Side-chain changes in a minibinder modelled against a bacterial Lin0512 family protein

The target, a bacterial protein of the Lin0512 family, had this sequence: MKRFVIEMGMGIDQHGQDPTVAAARAVRNAIAHNALPGIWEVARLNHPDEMIVEVQVAVPYADQVRQDEVLAVLPFGQKSLTLETGGMVVQGRAIESLDDRNDEMLIAVAAVTVWVK

The starting design was a 75-residue minibinder: SESLEEWVERLLRELAANGAQRFLAIAVPEERAAEVRRTVRRFAREHGVRFAVEQRRSKDGVFIAARLMTEEELQ

Structure prediction before any mutation:
């Protein structure tokens, strides 16, 4: 099996403080790149059921992530998700009102590696 | 080429090497789920590690989640 592509992405959840949302957005951001043949074009040109897609995510509150919802962003292939604690929690951005100082922003990062025959 | 068992074993090595703050999930077709579960059990036995494992069916296959058991859970 040959590694084909690594895509990187970042995802933010500003309102729900939901690490699953941040992680899913990071994965979606990673697979939306079009600079080279993207993951979608590779899936069209190969046997998608035989592709392996490895997802790595670092996110705050990684133990609270609903892993199946993150993997559901990828509708094809045999998929893995490795989650670790990471990313950033940003609190009290200077532009926020004082009334909303408990509003955490969660930032996740993702890497997506695709393997083909 | 890498078999399903070889792929899963590589992922489990990463999980075991990187401590309890990592979580692994694998989505495969339903017919492959038993092979994944056998691989997890075999790896755990051969390497002397304990995993917490969950399985869930979905429309398009099976989801299998694994993490290292904590010290508290091993008590």
């Amino acid at each position: 099996m040959k590694r084909f592509v690594i895509e990187m992405g970042m995802g933010i959840d500003q309102h729900g403080q939901d690490p699953t949302v941040a992680a899913a957005r990071a994965v979606r951001n990673a697979i939306a790149h079009n600079a080279l043949p993207g993951i979608w074009e590779v899936a069209r040109l190969n046997h998608p059921d035989e592709m392996i897609v490895e997802v790595q995510v670092a996110v705050p509150y990684a133990d609270q992530v609903r892993q199946d919802e993150v993997l559901a962003v990828l509708p094809f292939g045999q998929k893995s998700l490795t989650l670790e604690t990471g990313g950033m929690v940003v609190q009290g951005r200077a532009i926020e009102s004082l009334d909303d100082r408990n509003d955490e922003m969660l930032i996740a990062v993702a890497a997506v590696t695709v393997w083909v025959k | 080429s890498e078999s399903l068992e070889e792929w899963v074993e590589r992922l489990l090595r990463e999980l075991a090497a990187n401590g309890a703050q990592r979580f692994l999930a694998i989505a495969v077709p339903e017919e492959r789920a038993a092979e994944v579960r056998r691989t997890v059990r075999r790896f755990a036995r051969e390497h002397g590690v304990r995993f917490a494992v969950e399985q869930r069916r979905s429309k398009d296959g099976v989801f299998i989640a694994a993490r290292l058991m904590t010290e508290e859970e091993l008590q």

The site comprised a target strand running from Q78 to E84, further strand residues including I52 and E54, and a helical flank bearing A62, D63, Q67, D68 and L71. The binder's first strand paired with the target's, with F23, A25 and A27 forming backbone hydrogen bonds to target L83, L81 and K79. Its first helix lay over the sheet, while its other strands faced the helical flank. Binding was never measured, and all structures and outcomes are computational predictions. Each round altered the best design so far, called the reference, and all changes refer to binder residues.

Round 1 combined A25Y, I26N, V28N and A65Q, and was predicted to be strongly deleterious. The variant could not be placed reliably on the target. In the reference, A25 had rested against target Q67 and V28 against Q78, while I26 and A65 were peripheral. A bulky ring and polar replacements may have disturbed the pairing strand, although their effects could not be separated.

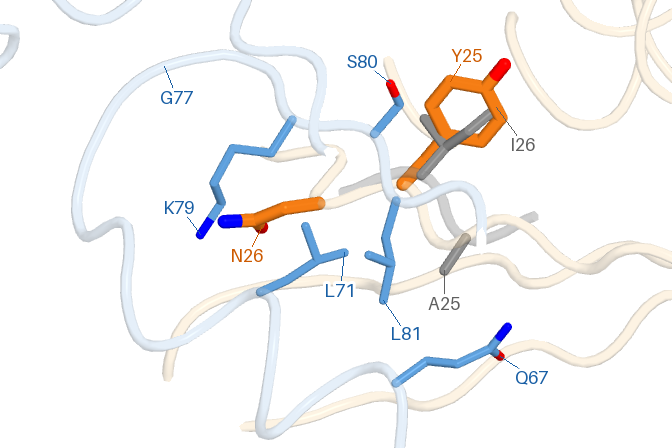
A25Y and I26N overlaid on the earlier pose near target Q67, K79 and L81, with old side chains gray, new ones orange and target residues blue. Here and below, any dashes link polar atoms that lie close in one sampled model; a bond that most other predictions lack is treated as absent in the text.

Round 2 introduced Q21D and F23W, and the variant underperformed badly in silico. No dependable complex emerged. F23 had fitted against target A62, D63 and L83, where tryptophan may have been too large. Q21 had skimmed target E84, which could repel an aspartate.

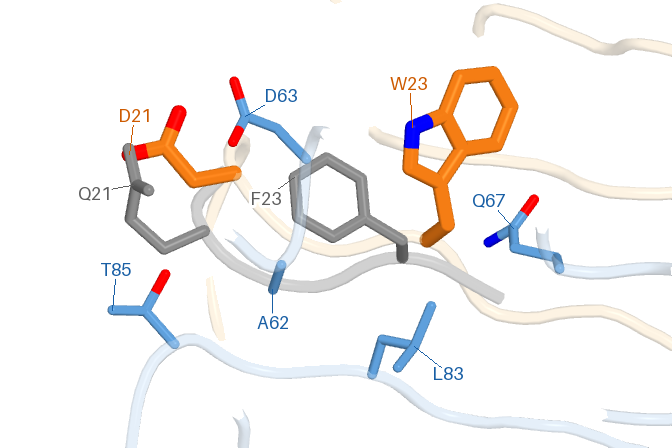
F23W and Q21D overlaid on the earlier pose, with target A62, D63, L83 and T85.

In round 3, L4Q and L24V were predicted to be highly deleterious. The binding mode became uncertain, although L4 had only grazed target Q78 and L24 had lain lightly along S80 to T82. Such faint contacts did not explain the loss, and the leucines may instead have supported the binder's own fold.

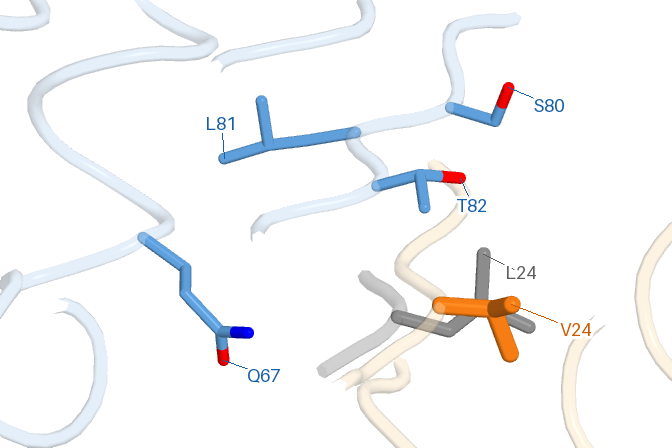
L24V overlaid on the earlier pose beside target Q67, S80, L81 and T82.

Round 4 paired A27Q with R32K and outperformed the reference in silico. Q27 kept the backbone hydrogen bond to target K79 but lost alanine's packing there. Whereas R32 had scarcely reached target Q78, K32 packed against it and formed a hydrogen bond, a plausible source of the gain. Both changes were carried forward.

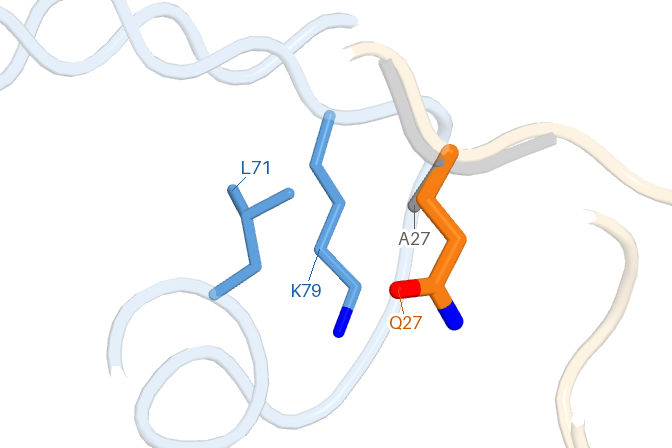
A27Q with target L71 and K79.

The changes of round 5, L11V and F23V, were predicted to be severely deleterious. The model found no convincing arrangement of the two chains. Valine shortened both the leucine that had met target S80 and the side chain that had covered A62, D63 and L83, perhaps leaving too little nonpolar bulk at either or both positions.

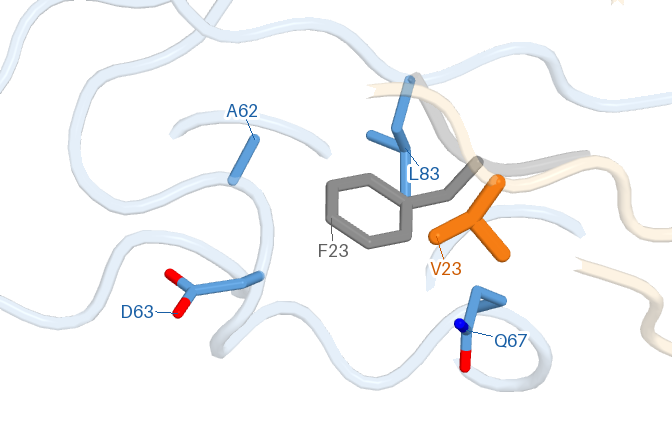
F23V with target A62, D63, Q67 and L83.

With R10N and P29R, round 6 underperformed by a wide margin in silico. N10 lost the arginine's salt bridge to target E54. R29, replacing a proline that had brushed target Q78, formed a salt bridge with D49, but binder K32 lost its hold on Q78. The new ion pair apparently did not make up for these losses.

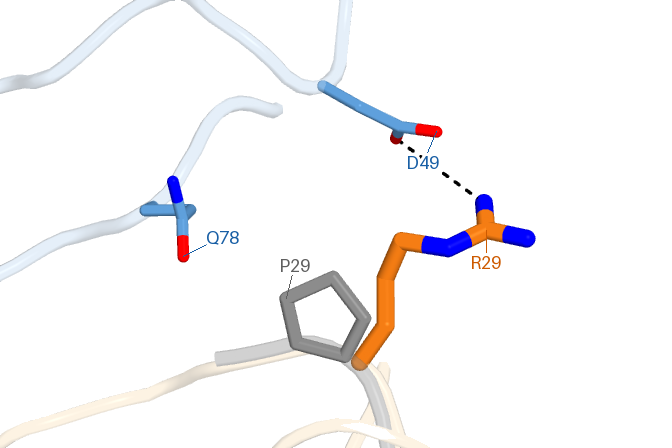
P29R with target D49 and Q78.

Round 7 brought together E2K, W7F, R10E and I26M, with a large deleterious effect predicted. The binder had no well-defined placement. W7 had spanned target I52 and Q78 to S80 while hydrogen bonding to E54, a bond phenylalanine cannot donate. R10E also put an acid where E54's positive partner had been. Both were likelier causes than the changes at E2 and I26, which had made little or no contact.

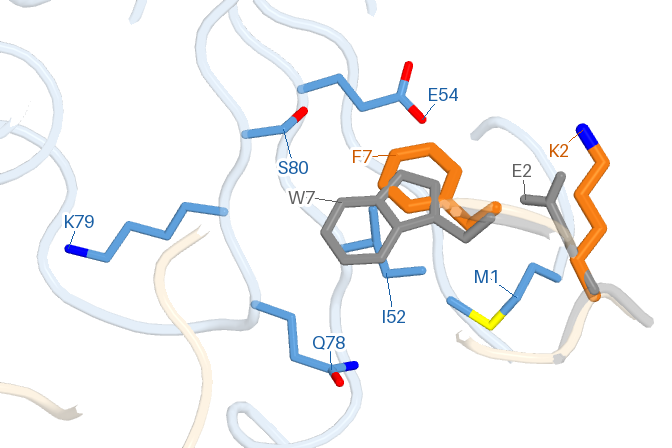
W7F and E2K overlaid on the earlier pose, with target M1, I52, E54 and Q78 to S80.

R10Y and F63W followed in round 8 and underperformed heavily in silico. The predicted complex was again unreliable. Tyrosine could not supply a salt bridge to target E54, and tryptophan may have crowded target Q67, D68 and L71, against which binder F63 had packed.

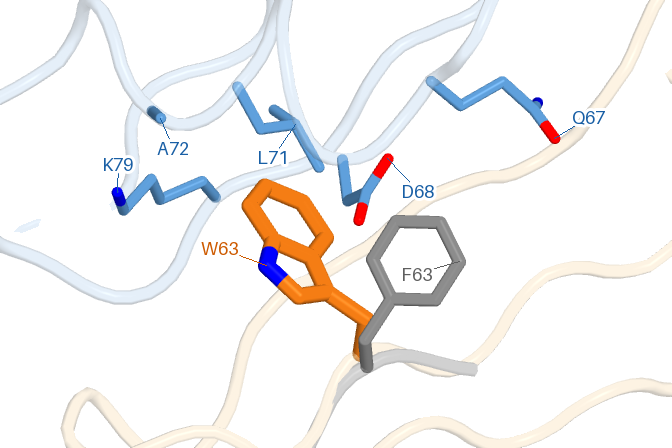
F63W overlaid on the earlier pose near target Q67, D68 and L71.

In round 9, K32E and K59D were predicted to be markedly deleterious. E32 gave up the lysine's hydrogen bond and packing with target Q78, although binder Q27 gained packing on K79. Position 59 had no stable target contact in either form. The lost bond may have mattered, as may the added negative charge near a site containing several acids.

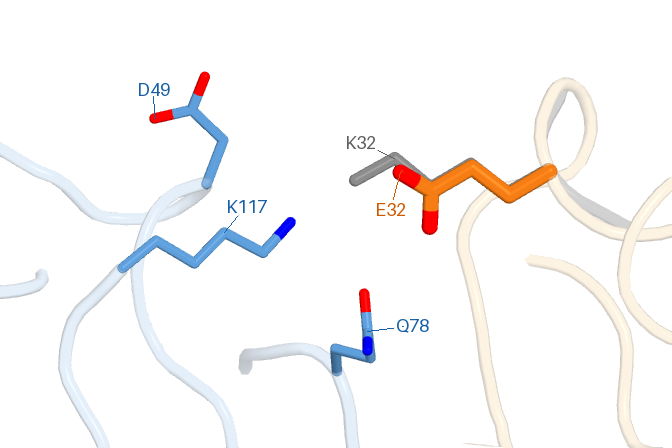
K32E with target D49, Q78 and K117.

Round 10 made the changes F23I and F63I, which together were predicted to be beneficial. I23 kept the backbone bond to target L83 without the ring's packing, and I63 retained target D68 and L71 but released Q67. Binder Q27 gained packing on K79, while V28 and K32 lost theirs on Q78. These contacts offered no clear explanation, though isoleucine's branched side chain generally suits strands. The variant became the reference.

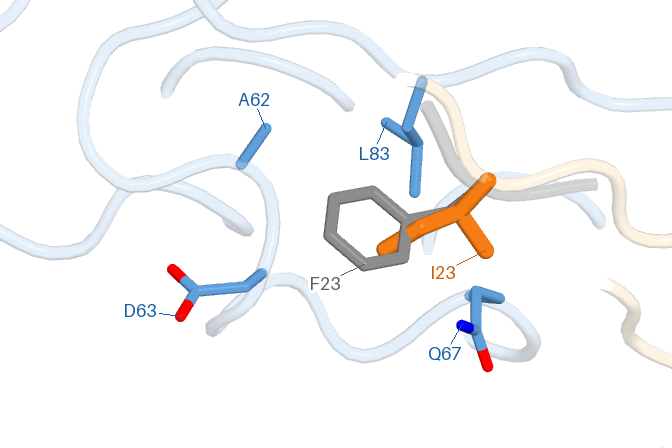
F23I with target A62, D63, Q67 and L83.

Round 11 combined Q21G, S58V, I64V and M69K, and outperformed the reference in silico. G21 remained in faint contact with target L83 and E84, V58 just reached D68, and positions 64 and 69 stayed clear of the target. With the interface so little altered, the gain may have arisen within the binder. All four changes were kept.

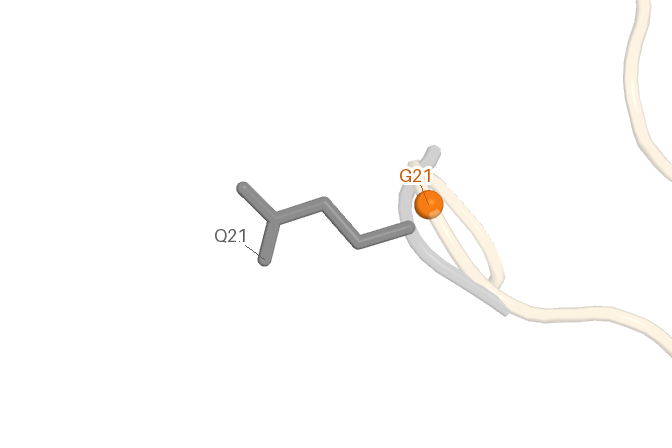
Close-up of Q21G, with no target residue near enough to be drawn.

For round 12, R10L and I63Y were predicted to be strongly deleterious. By this stage R10 packed on target M1 and W115 as well as pairing with E54, and leucine did neither. Y63 added a hydrogen bond and packing with target Q67, but binder R22 lost its packing on T82. The losses seemed to outweigh the extra contacts of the ring.

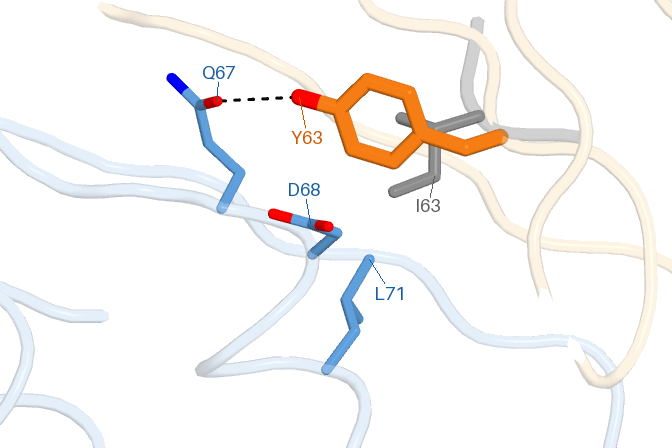
I63Y with target Q67, D68 and L71.

Round 13, comprising R10Y and R56F, underperformed substantially in silico. Y10 made only glancing contact with target E54, and F56 lay against target D68 where arginine had formed a salt bridge. Both acids thus lost their positive partners, for which aromatic rings were probably poor substitutes.

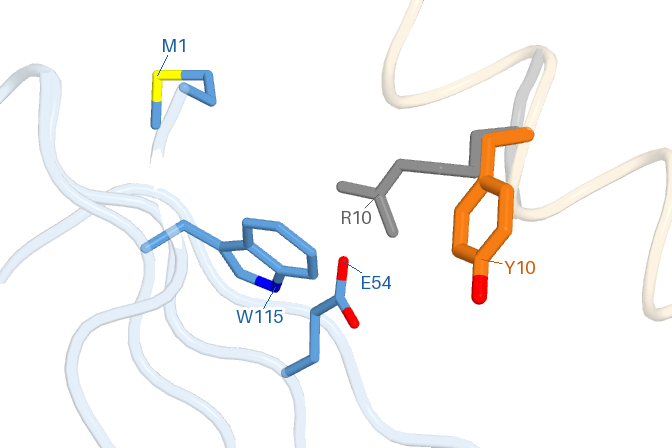
R10Y with target M1, E54 and W115.

L11F and L24Y, in round 14, were predicted to be highly deleterious. The rings turned light contacts into packing, F11 on target E54 and Y24 on S80. However, binder E2 came close to the like-charged E54, and binder R22 lost its packing on T82. The added bulk may have shifted the binder unfavorably over this polar surface.

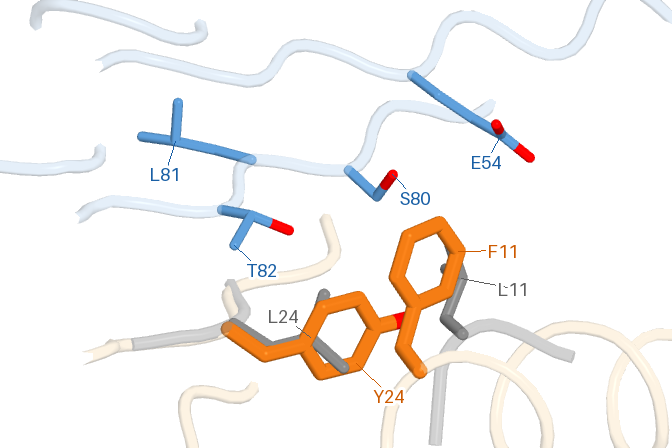
L24Y and L11F with target E54, S80, L81 and T82.

Round 15 introduced E2Y, I23Q, L24S and A25L, and greatly underperformed in silico. Y2 moved from target M1 to I52 and W115, Q23 and S24 hydrogen bonded to Q67 and T82, and L25 extended alanine's packing to L71. Yet the backbone bond from position 23 to target L83 disappeared. Weaker strand pairing, or the loss of nonpolar side chains from the strand, may have outweighed these additions.

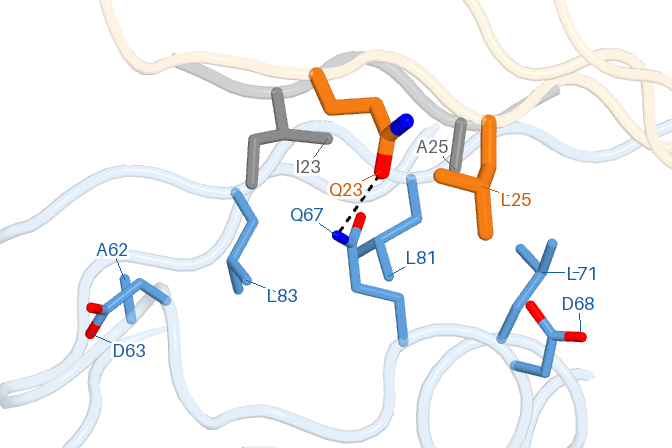
A25L and I23Q with target Q67, L71, L81 and L83.

In round 16, R10I and L11K were predicted to be neutral. I10 lost the contacts with target M1, W115 and E54, but K11, replacing a lightly contacting leucine, took over the salt bridge to E54. Binder K32 also gained a hydrogen bond to the backbone of target D49. Every other variant lacking R10 had fared far worse, suggesting that E54 needed a positive partner but could accept one from either position. The reference was retained.

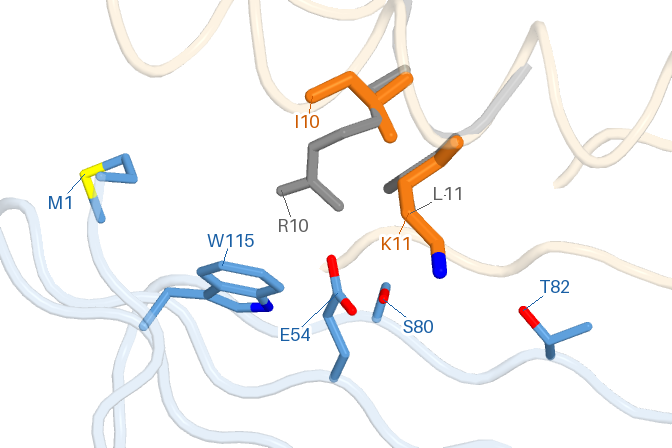
L11K and R10I with target M1, E54, S80, T82 and W115.

The best design was that of round 11, which carried Q21G, F23I, A27Q, R32K, S58V, F63I, I64V and M69K. It far outperformed the starting design in silico, and its interface was predicted with confidence. Its sequence was: SESLEEWVERLLRELAANGAGRILAIQVPEEKAAEVRRTVRRFAREHGVRFAVEQRRVKDGVIVAARLKTEEELQ

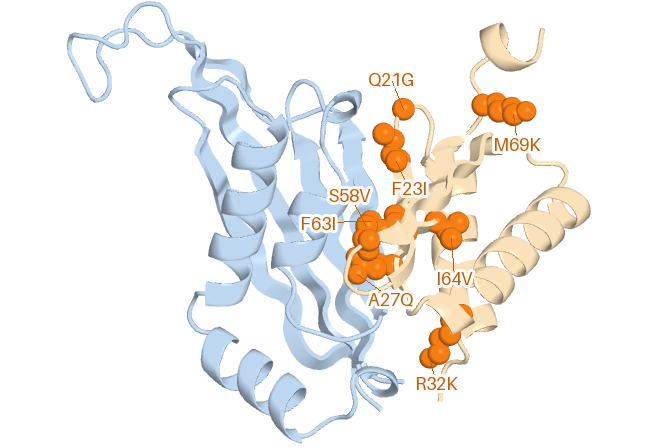
The final complex, with the target pale blue, the binder pale orange and side chains that differ from the start as orange spheres.

Taken together, the predictions favored a binder strand paired through positions 23, 25 and 27 with the backbone of target L83, L81 and K79, flanked by positive side chains. Binder R10, or K11 in its stead, met target E54, while R22 met E84, R56 met D68 and K32 hydrogen bonded to Q78. Binder W7 supplied a broad ring over I52 and Q78 to S80, together with a hydrogen bond to E54. Toward the helical flank, the preferred design had moderate or small nonpolar side chains, with isoleucine at binder positions 23 and 63 and alanine at 25, and it retained L24.

Because changes always came in groups, these preferences remained inferences, and R22 was never varied. The predictions disfavored leaving target E54 without a positive partner, adding acids near the site, placing tryptophan or tyrosine at binder positions 23 to 25 or 63, and gaining side-chain contacts at the expense of strand pairing.